# Variants of an antibody Fv designed against acylphosphatase

Target, an acylphosphatase from Actinomycetes: MISKRVIASGDVQGVYYRDTCRSTAVRHGVRGWVRNLPDGSVEALFEGEPEAVERLVEWAHEGSPAAFVDDVQIFEQEPGGLEGFEVRPTPTPRR

Starting Fv: VH: EVQLVQSGAEVKKPGASVKVSCKASGYLLEYDYIHWVRQAPGQGLEWIGGISPKRGRAKYRQKFQGRVTMTADTSTSTVYMELSSLRSEDTAVYYCARSKIIFLGGGVVSIIEVWGQGTLVTVSS VL: DVQVTQSPSSLSASVGDRVTITCRSSQSVGDHDVYKPLSWYLHKPGKAPQLLIYEVSNRFSGVPDRFSGSGSGTDFTLTISSLQPEDFATYYCMQVRRQIYTFGQGTKVEIK

The predicted pose of the binder on its target:
Amino acid sequence: MISKRVIASGDVQGVYYRDTCRSTAVRHGVRGWVRNLPDGSVEALFEGEPEAVERLVEWAHEGSPAAFVDDVQIFEQEPGGLEGFEVRPTPTPRR
Amino acid sequence: EVQLVQSGAEVKKPGASVKVSCKASGYLLEYDYIHWVRQAPGQGLEWIGGISPKRGRAKYRQKFQGRVTMTADTSTSTVYMELSSLRSEDTAVYYCARSKIIFLGGGVVSIIEVWGQGTLVTVSS
Amino acid sequence: DVQVTQSPSSLSASVGDRVTITCRSSQSVGDHDVYKPLSWYLHKPGKAPQLLIYEVSNRFSGVPDRFSGSGSGTDFTLTISSLQPEDFATYYCMQVRRQIYTFGQGTKVEIK
Repeated sequence: MISKRVIASGDVQGVYYRDTCRSTAVRHGVRGWVRNLPDGSVEALFEGEPEAVERLVEWAHEGSPAAFVDDVQIFEQEPGGLEGFEVRPTPTPRR
Repeated sequence: EVQLVQSGAEVKKPGASVKVSCKASGYLLEYDYIHWVRQAPGQGLEWIGGISPKRGRAKYRQKFQGRVTMTADTSTSTVYMELSSLRSEDTAVYYCARSKIIFLGGGVVSIIEVWGQGTLVTVSS
Repeated sequence: DVQVTQSPSSLSASVGDRVTITCRSSQSVGDHDVYKPLSWYLHKPGKAPQLLIYEVSNRFSGVPDRFSGSGSGTDFTLTISSLQPEDFATYYCMQVRRQIYTFGQGTKVEIK
């Protein structure tokens, strides 16, 4: 069980990236979430078996068919015991 | 029904440039992608690149990087492909083609389903 | 760059024959197992290419059921179960990876 957070940049919003991310995660048994960020990037958290999580990280570089992925930043973290995979709302800036 | 109509045949000398147009009969959707594919005499199909007209982003096969530019005029639903520094081996029929998003199994996929009629570009001394 | 190789390069066949064309990619198609962007096209001289099969095995609208596709990983197959007069053409497989579209060299199916 590992947990990885990714931030995908490029032309990645409004191209079915989040929907495709969720479908891919569910198909591989990966738990977590995906959301648009205000700066135009997409952030996701992938939690599950190492091989399955690595498939999602590799998928993040591909993206959905209409996406143009310029870069994927990858951050490792401790698993949080997440259930399911959800699309989360874009965070509202503080202040 | 969507149709892609391309500009007419061109004859060019080596070292020149050519600009081929591709006009869609209807509006291109935000997620539509216009591809350019060529076929030289006796050769197979070769993808050159493609452009997302509404988003203004293009991707090119490495072989053509630096020689090809794809642009779009969304107000006229027209895409252009310009190929520079022409050589005799660039003689080919050039096709534009539209891919669209379809929904499959709860996700989305992209398919190329509509093709233009082709534009013959001849490069000869 | 991904390389896509078809086999055979050409074949001769008669109406009614079963025809099998193979497509091999230098990279696994659909490394992520969700979507496998491998398609098959038919191309006749003087005409634009026509989509036959998408996502390995899905027939495009209006494509007869004698056409079928299969495969996974790097190896894919188009089968024509009973060749018809209108099926003499050149067939191409096509793979997509990271927004790059790669056609095979083509397989010409000729009348014997």

Binder residues carry the prefix H: (heavy chain) or L: (light chain), and residues without a prefix belong to the target. Numbering is sequential along each chain rather than by an antibody scheme.

The site spans two target loops, Q13–Y16 and G63–A67, the adjoining strands bearing D11, F68 and D70, and helical surfaces within T20–H28 and R55–E62. The heavy chain mainly faces the first loop and the strands, while the light chain faces the helices, and both reach the second loop. All structures and binding effects described here are computed predictions, not measurements.

Each step modifies the parent sequence, meaning the best design up to that point.

## Step 1: H:V108H

Predicted affinity after H:V108H is essentially unchanged, so the parent sequence stays. In CDR-H3, valine lies against Y16 and P65. Histidine keeps Y16 and trades P65 for D19, apparently an even exchange.

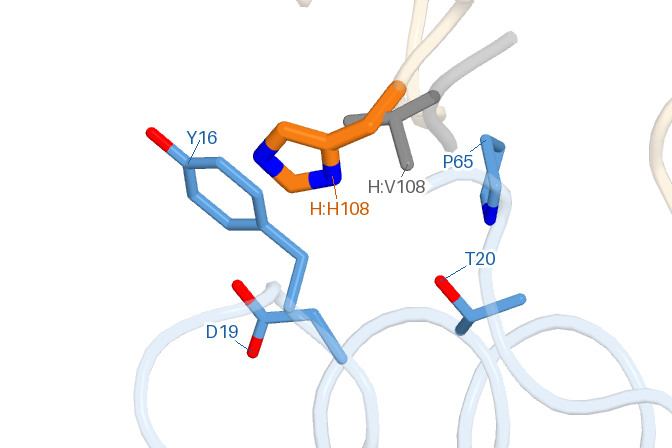
H:V108H, with the old side chain in gray, the new one in orange, and target residues Y16, D19, T20 and P65 in blue. Here and below, any dashes link polar atoms that lie close in one sampled model; the text goes by what most predictions agree on, which may be fewer bonds.

## Step 2: L:H32R

The L:H32R variant is predicted to bind about as well as the parent sequence and is not kept. The CDR-L1 histidine touches E58 and hydrogen-bonds to H28 through its backbone. Arginine instead forms a salt bridge with E54, while L:V34 loses T24 and L:Y35 loses T20. The gain and losses may cancel.

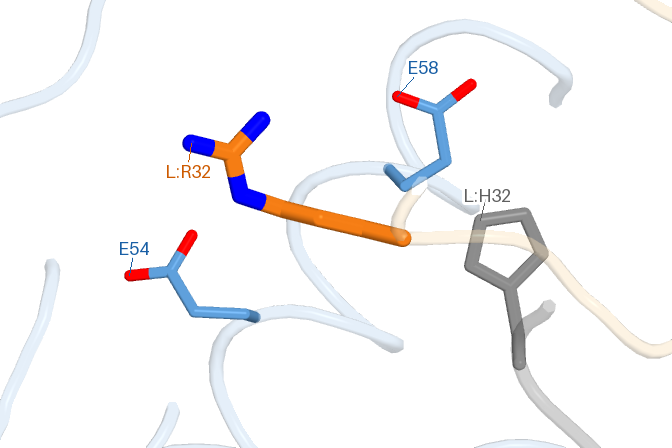
L:H32R near E54 and E58, with the old binder superimposed on the new pose.

## Step 3: H:Y31L

There is reason to expect that H:Y31L makes binding much stronger, and it enters the parent sequence. The CDR-H1 tyrosine lies along G14, V15 and Y16, hydrogen-bonding to the G14 backbone. Leucine gives up G14, keeps V15 and Y16, and reaches A66, while L:Y35 loses T20. A compact nonpolar side chain probably fits between the two target loops better than a bulky phenol.

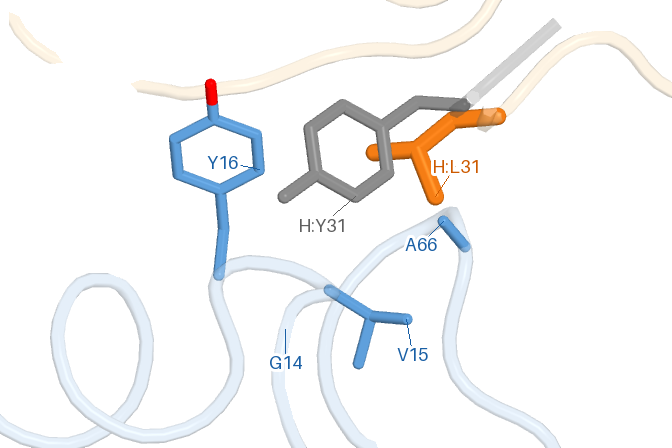
H:Y31L beside G14, V15, Y16 and A66.

## Step 4: H:V109P

Modelled affinity after H:V109P is sharply reduced, and valine stays. This CDR-H3 valine only grazes P65, and proline makes no lasting contact. Elsewhere, H:L31 and H:I101 both lose A66, and L:R98 loses its salt bridge with E58. Proline restricts the backbone and lacks an amide hydrogen, so it may distort the loop and displace its neighbors.

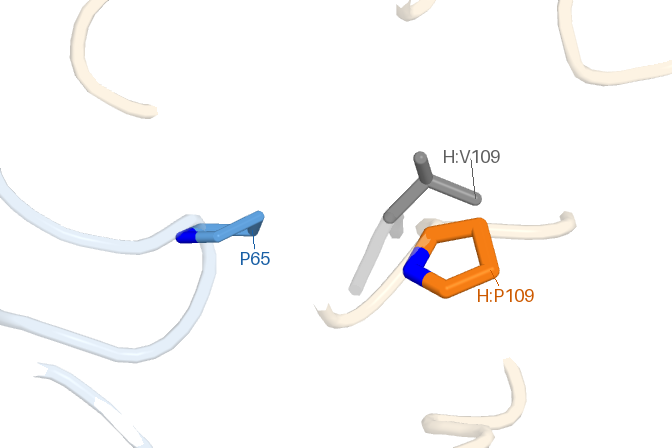
H:V109P shown with P65.

## Step 5: H:L31Q

The H:L31Q variant is predicted to be a far worse binder than the parent sequence and is dropped. Glutamine keeps Y16 and restores the hydrogen bond to the G14 backbone, but loses V15 and A66. Both tyrosine and glutamine make that bond and trail leucine, suggesting that nonpolar fit matters more here.

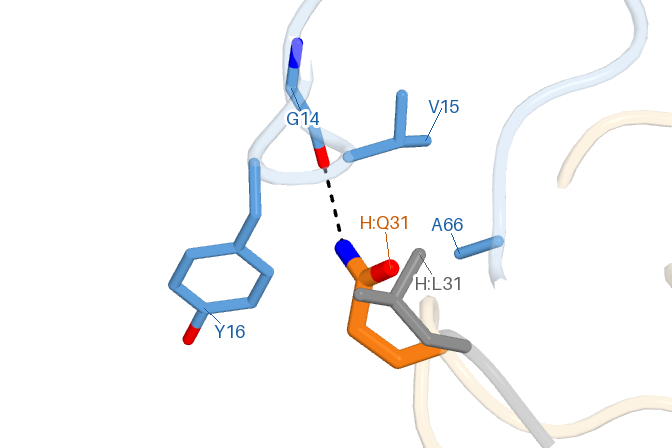
H:L31Q beside G14, V15, Y16 and A66.

## Step 6: H:G107I

H:G107I is expected to make binding stronger and is carried forward. Neither residue makes a stable target contact from this CDR-H3 position, but the light chain gains contacts: L:H32 with E58, L:D33 with W59, and L:Y35 with T20. The effect looks indirect, perhaps because replacing a flexible glycine steadies the loop.

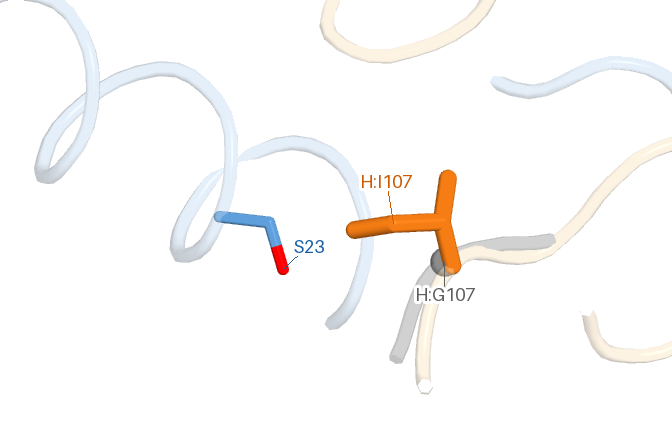
H:G107I shown with S23.

## Step 7: H:V108P, L:D31L and L:D33T

Computed affinity after H:V108P, L:D31L and L:D33T is improved, and all three join the parent sequence. H:P108 keeps Y16 but loses P65. L:L31 brushes E58, where aspartate had no consistent contact. L:T33 stays against W59 without aspartate's hydrogen bonds to W59 and R27, and no longer places a negative charge near E62. L:H32 gains a backbone hydrogen bond to H28, and H:R57 loses D11.

Removing acidic residues opposite an acidic helix plausibly helps, but no single edit can be credited.

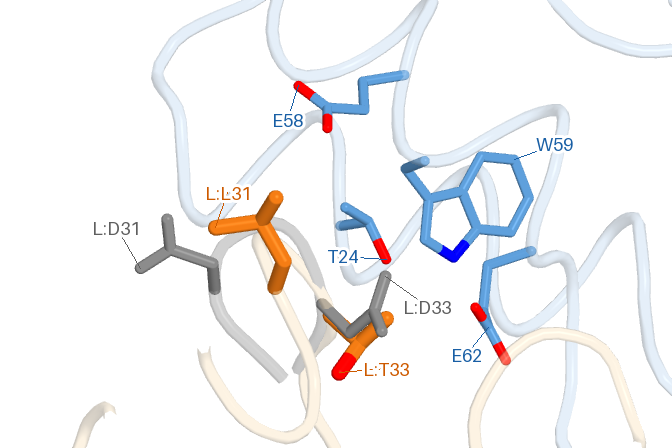
L:D33T and L:D31L with T24, E58, W59 and E62.

## Step 8: L:R98Y

The L:R98Y variant is modelled as a worse binder than the parent sequence, so arginine stays. Both CDR-L3 residues rest against H61 and E62 and make a backbone hydrogen bond to E62. Surrounding contacts shift both ways: for example, L:H32 loses H28 and R55 but gains W59, and L:Q99 loses F68. Losing a positive charge near E58 and E62 may be the cost.

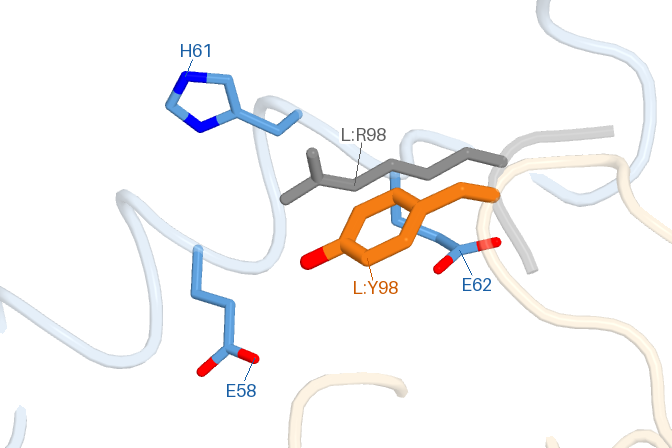
L:R98Y beside E58, H61 and E62.

## Step 9: L:L31K

There is reason to expect that L:L31K makes binding neither stronger nor weaker, and leucine is retained. Both side chains only skim E58, and lysine forms no salt bridge with it. The position seems too peripheral for the added charge to matter.

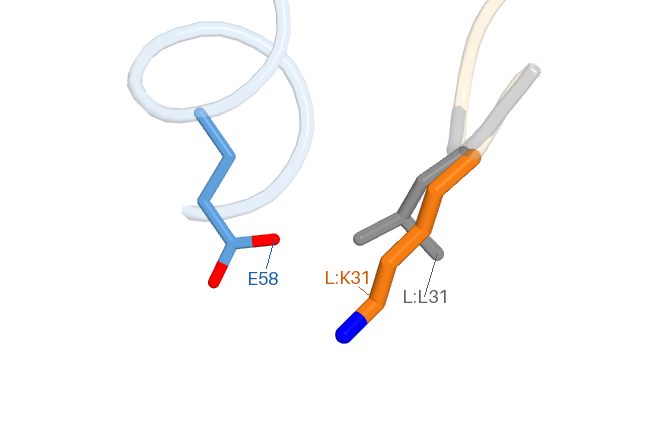
L:L31K shown with E58.

## Step 10: H:P108L

Predicted affinity after H:P108L is reduced, and proline stays. Leucine still meets Y16, but H:F103 loses Y16, L:V34 loses T24 and L:Y35 loses T20. New contacts from H:R57 to G10 and D11, and from H:I101 to P65, apparently do not compensate. Proline may hold CDR-H3 in a shape that suits its neighbors.

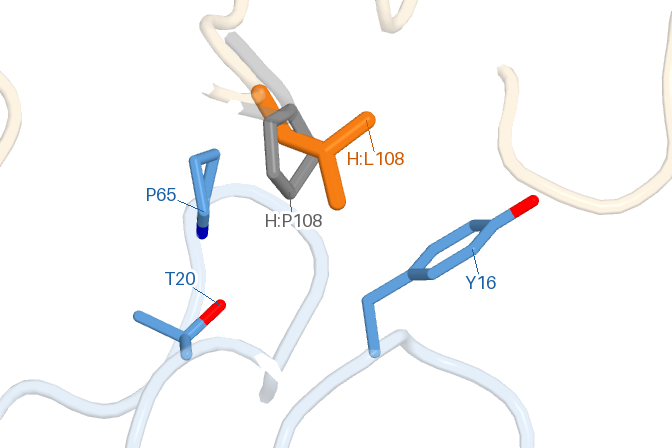
H:P108L with Y16, T20 and P65.

## Step 11: H:R57L

The H:R57L variant is predicted to bind less well than the parent sequence and is set aside. The CDR-H2 arginine lies against F68 and forms a salt bridge with D70, whereas leucine touches only D11. Arginine probably suits this strand because it offers both a long surface for the aromatic ring and a charge for the carboxylate.

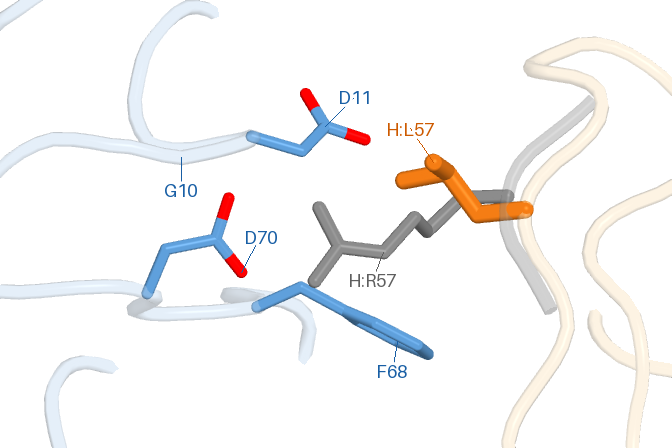
H:R57L with G10, D11, F68 and D70.

## Step 12: L:R98I

L:R98I is expected to weaken binding and is not kept. Isoleucine preserves the backbone hydrogen bond to E62 but no longer rests against H61 and E62, and L:Q99 loses its hydrogen bond to the P65 backbone. Together with L:R98Y, this suggests a preference for a long, positive side chain.

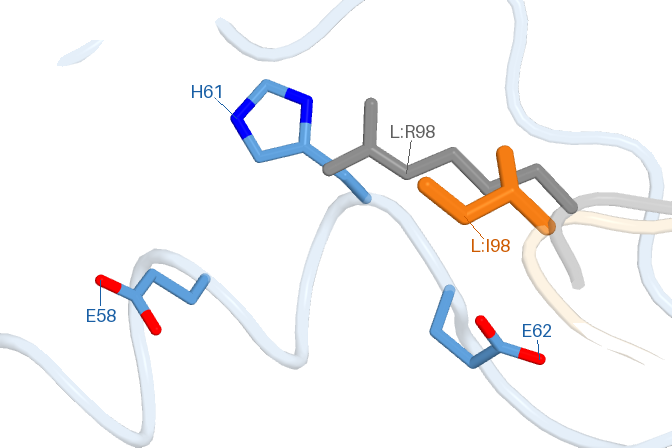
L:R98I beside E58, H61 and E62.

## Step 13: L:Y35L

Modelled affinity after L:Y35L is greatly reduced, so tyrosine stays. This CDR-L1 residue spans T20, S64 and P65 and hydrogen-bonds to the G63 backbone. Leucine retains only P65, and L:V34 loses T24. Leucine probably lacks the reach to bridge helix and loop, and its side chain cannot make the hydrogen bond.

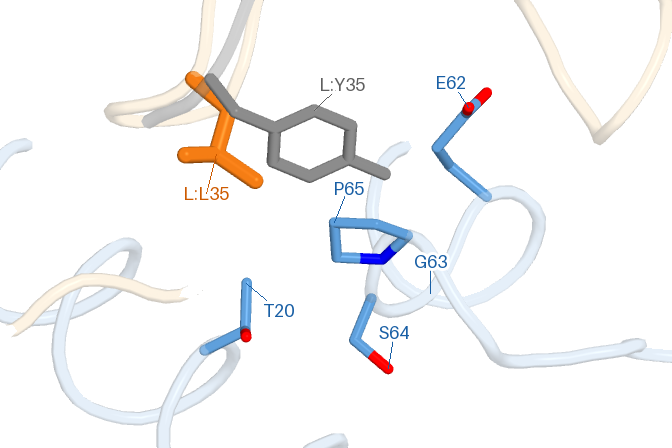
L:Y35L with T20, E62, G63, S64 and P65.

## Step 14: H:R57G, L:V34L and L:Y35F

The variant with H:R57G, L:V34L and L:Y35F is predicted to be a worse binder than the parent sequence, and none is kept. Glycine loses the D70 salt bridge and scarcely reaches F68. L:L34 covers S23, T24 and R27 as valine does. L:F35 keeps S64 and P65 and adds E62, but loses T20 and the G63 hydrogen bond.

Among bonds to the target backbone, L:Q99 loses those to P65 and A67, while H:K59 gains one to V69. The lost polar contacts are likely contributors, though the edits' effects cannot be separated.

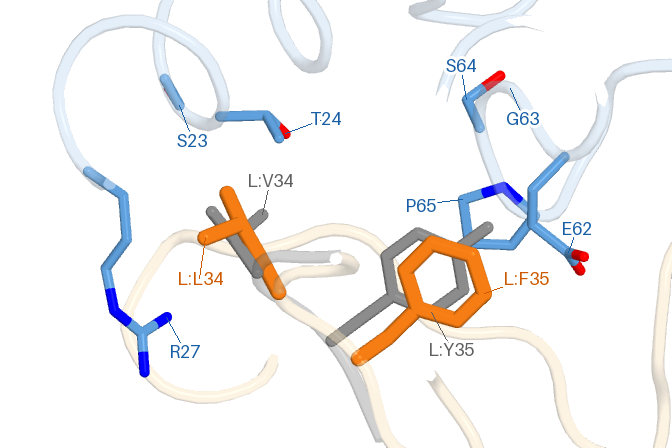
L:Y35F and L:V34L with S23, T24, R27 and E62–P65.

## Step 15: H:A58T

H:A58T is expected to leave binding about the same, and alanine stays. Neither residue engages the target from this CDR-H2 position. L:R98 stops resting against E62, with no evident cost.

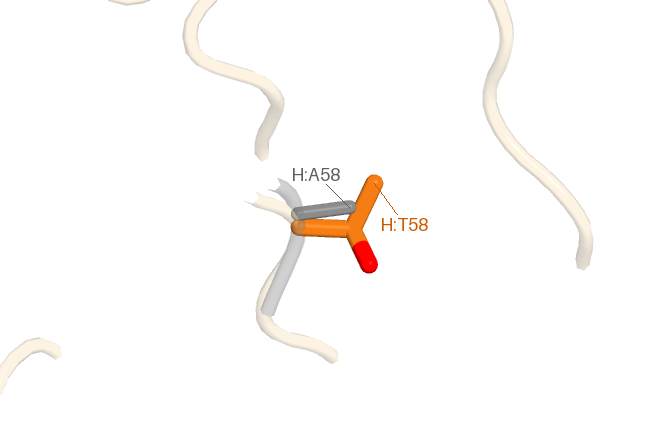
H:A58T, with no target residue near enough to be drawn.

## Step 16: H:L31V, L:H32S and L:Y35L

Computed affinity after H:L31V, L:H32S and L:Y35L is sharply reduced, and the parent sequence stands. H:V31 loses V15 and Y16, and L:L35 keeps none of tyrosine's contacts. L:S32 touches W59 instead of H28, R55 and E58. H:R55 loses its Q13 hydrogen bond, and its salt bridge with D11 passes to H:R57. L:Y35L alone already carries a large predicted penalty, so the share of the other edits is unclear.

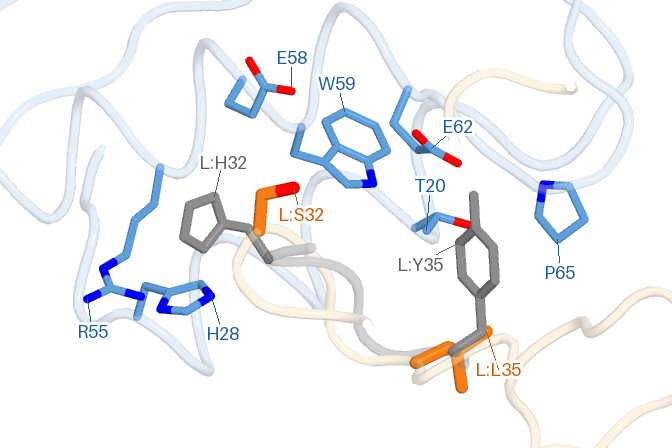
L:H32S and L:Y35L with T20, H28, R55, E58, W59, E62 and P65.

## Step 17: H:Y33Q, L:H32F and L:V34I

The variant with H:Y33Q, L:H32F and L:V34I is predicted to be about as good a binder as the parent sequence and is not adopted. In CDR-H1, glutamine meets F68 as tyrosine does. L:F32 keeps R55 and E58, loses the H28 hydrogen bond and adds W59. L:I34 adds T20 to valine's contacts. These positions seem tolerant, although opposing effects could be cancelling.

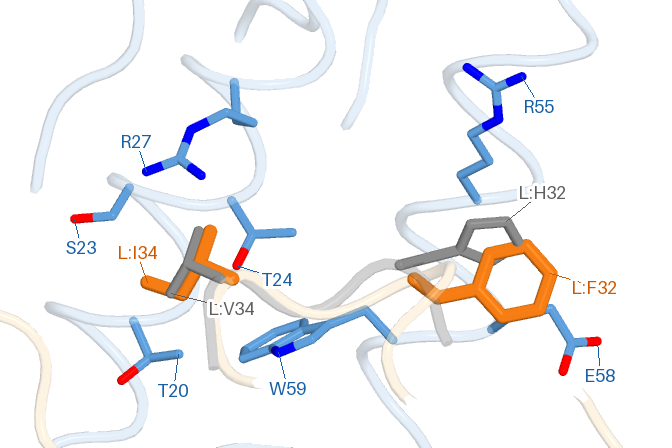
L:H32F and L:V34I with T20, S23, T24, R27, R55, E58 and W59.

## Resulting design

The top-ranked design is the variant from step 7, carrying H:Y31L, H:G107I, H:V108P, L:D31L and L:D33T. It is predicted to bind far better than the starting Fv, and its interface is modelled with confidence.

Sequence: VH: EVQLVQSGAEVKKPGASVKVSCKASGYLLELDYIHWVRQAPGQGLEWIGGISPKRGRAKYRQKFQGRVTMTADTSTSTVYMELSSLRSEDTAVYYCARSKIIFLGGIPVSIIEVWGQGTLVTVSS VL: DVQVTQSPSSLSASVGDRVTITCRSSQSVGLHTVYKPLSWYLHKPGKAPQLLIYEVSNRFSGVPDRFSGSGSGTDFTLTISSLQPEDFATYYCMQVRRQIYTFGQGTKVEIK

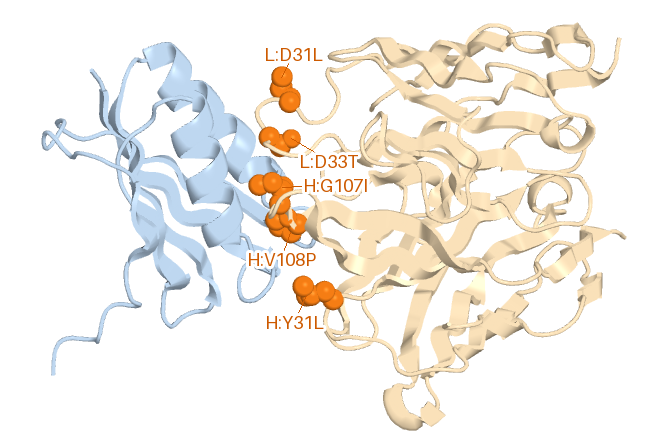
The whole final complex, with the target in pale blue, the binder in pale orange, and side chains that differ from the start as orange spheres.

## What the predictions favor

The clearest preferences are for leucine at H:31, against V15 and Y16, and tyrosine at L:35, linking T20 to G63–P65. Arginine is favored at H:57, beside F68 and D70, and at L:98, beside H61 and E62. H:R55 and L:Q99 add polar contacts, but alternatives to them are untested.

In CDR-H3, the predictions favor isoleucine over glycine at H:107 and proline over leucine at H:108, probably for loop shape. L:31, L:32, L:34, H:33 and H:58 appear more permissive.

They argue against tyrosine or glutamine at H:31, leucine at L:35, proline at H:109, and uncharged replacements for H:R57 or L:R98. More tentatively, they favor keeping acidic CDR-L1 residues away from E58 and E62.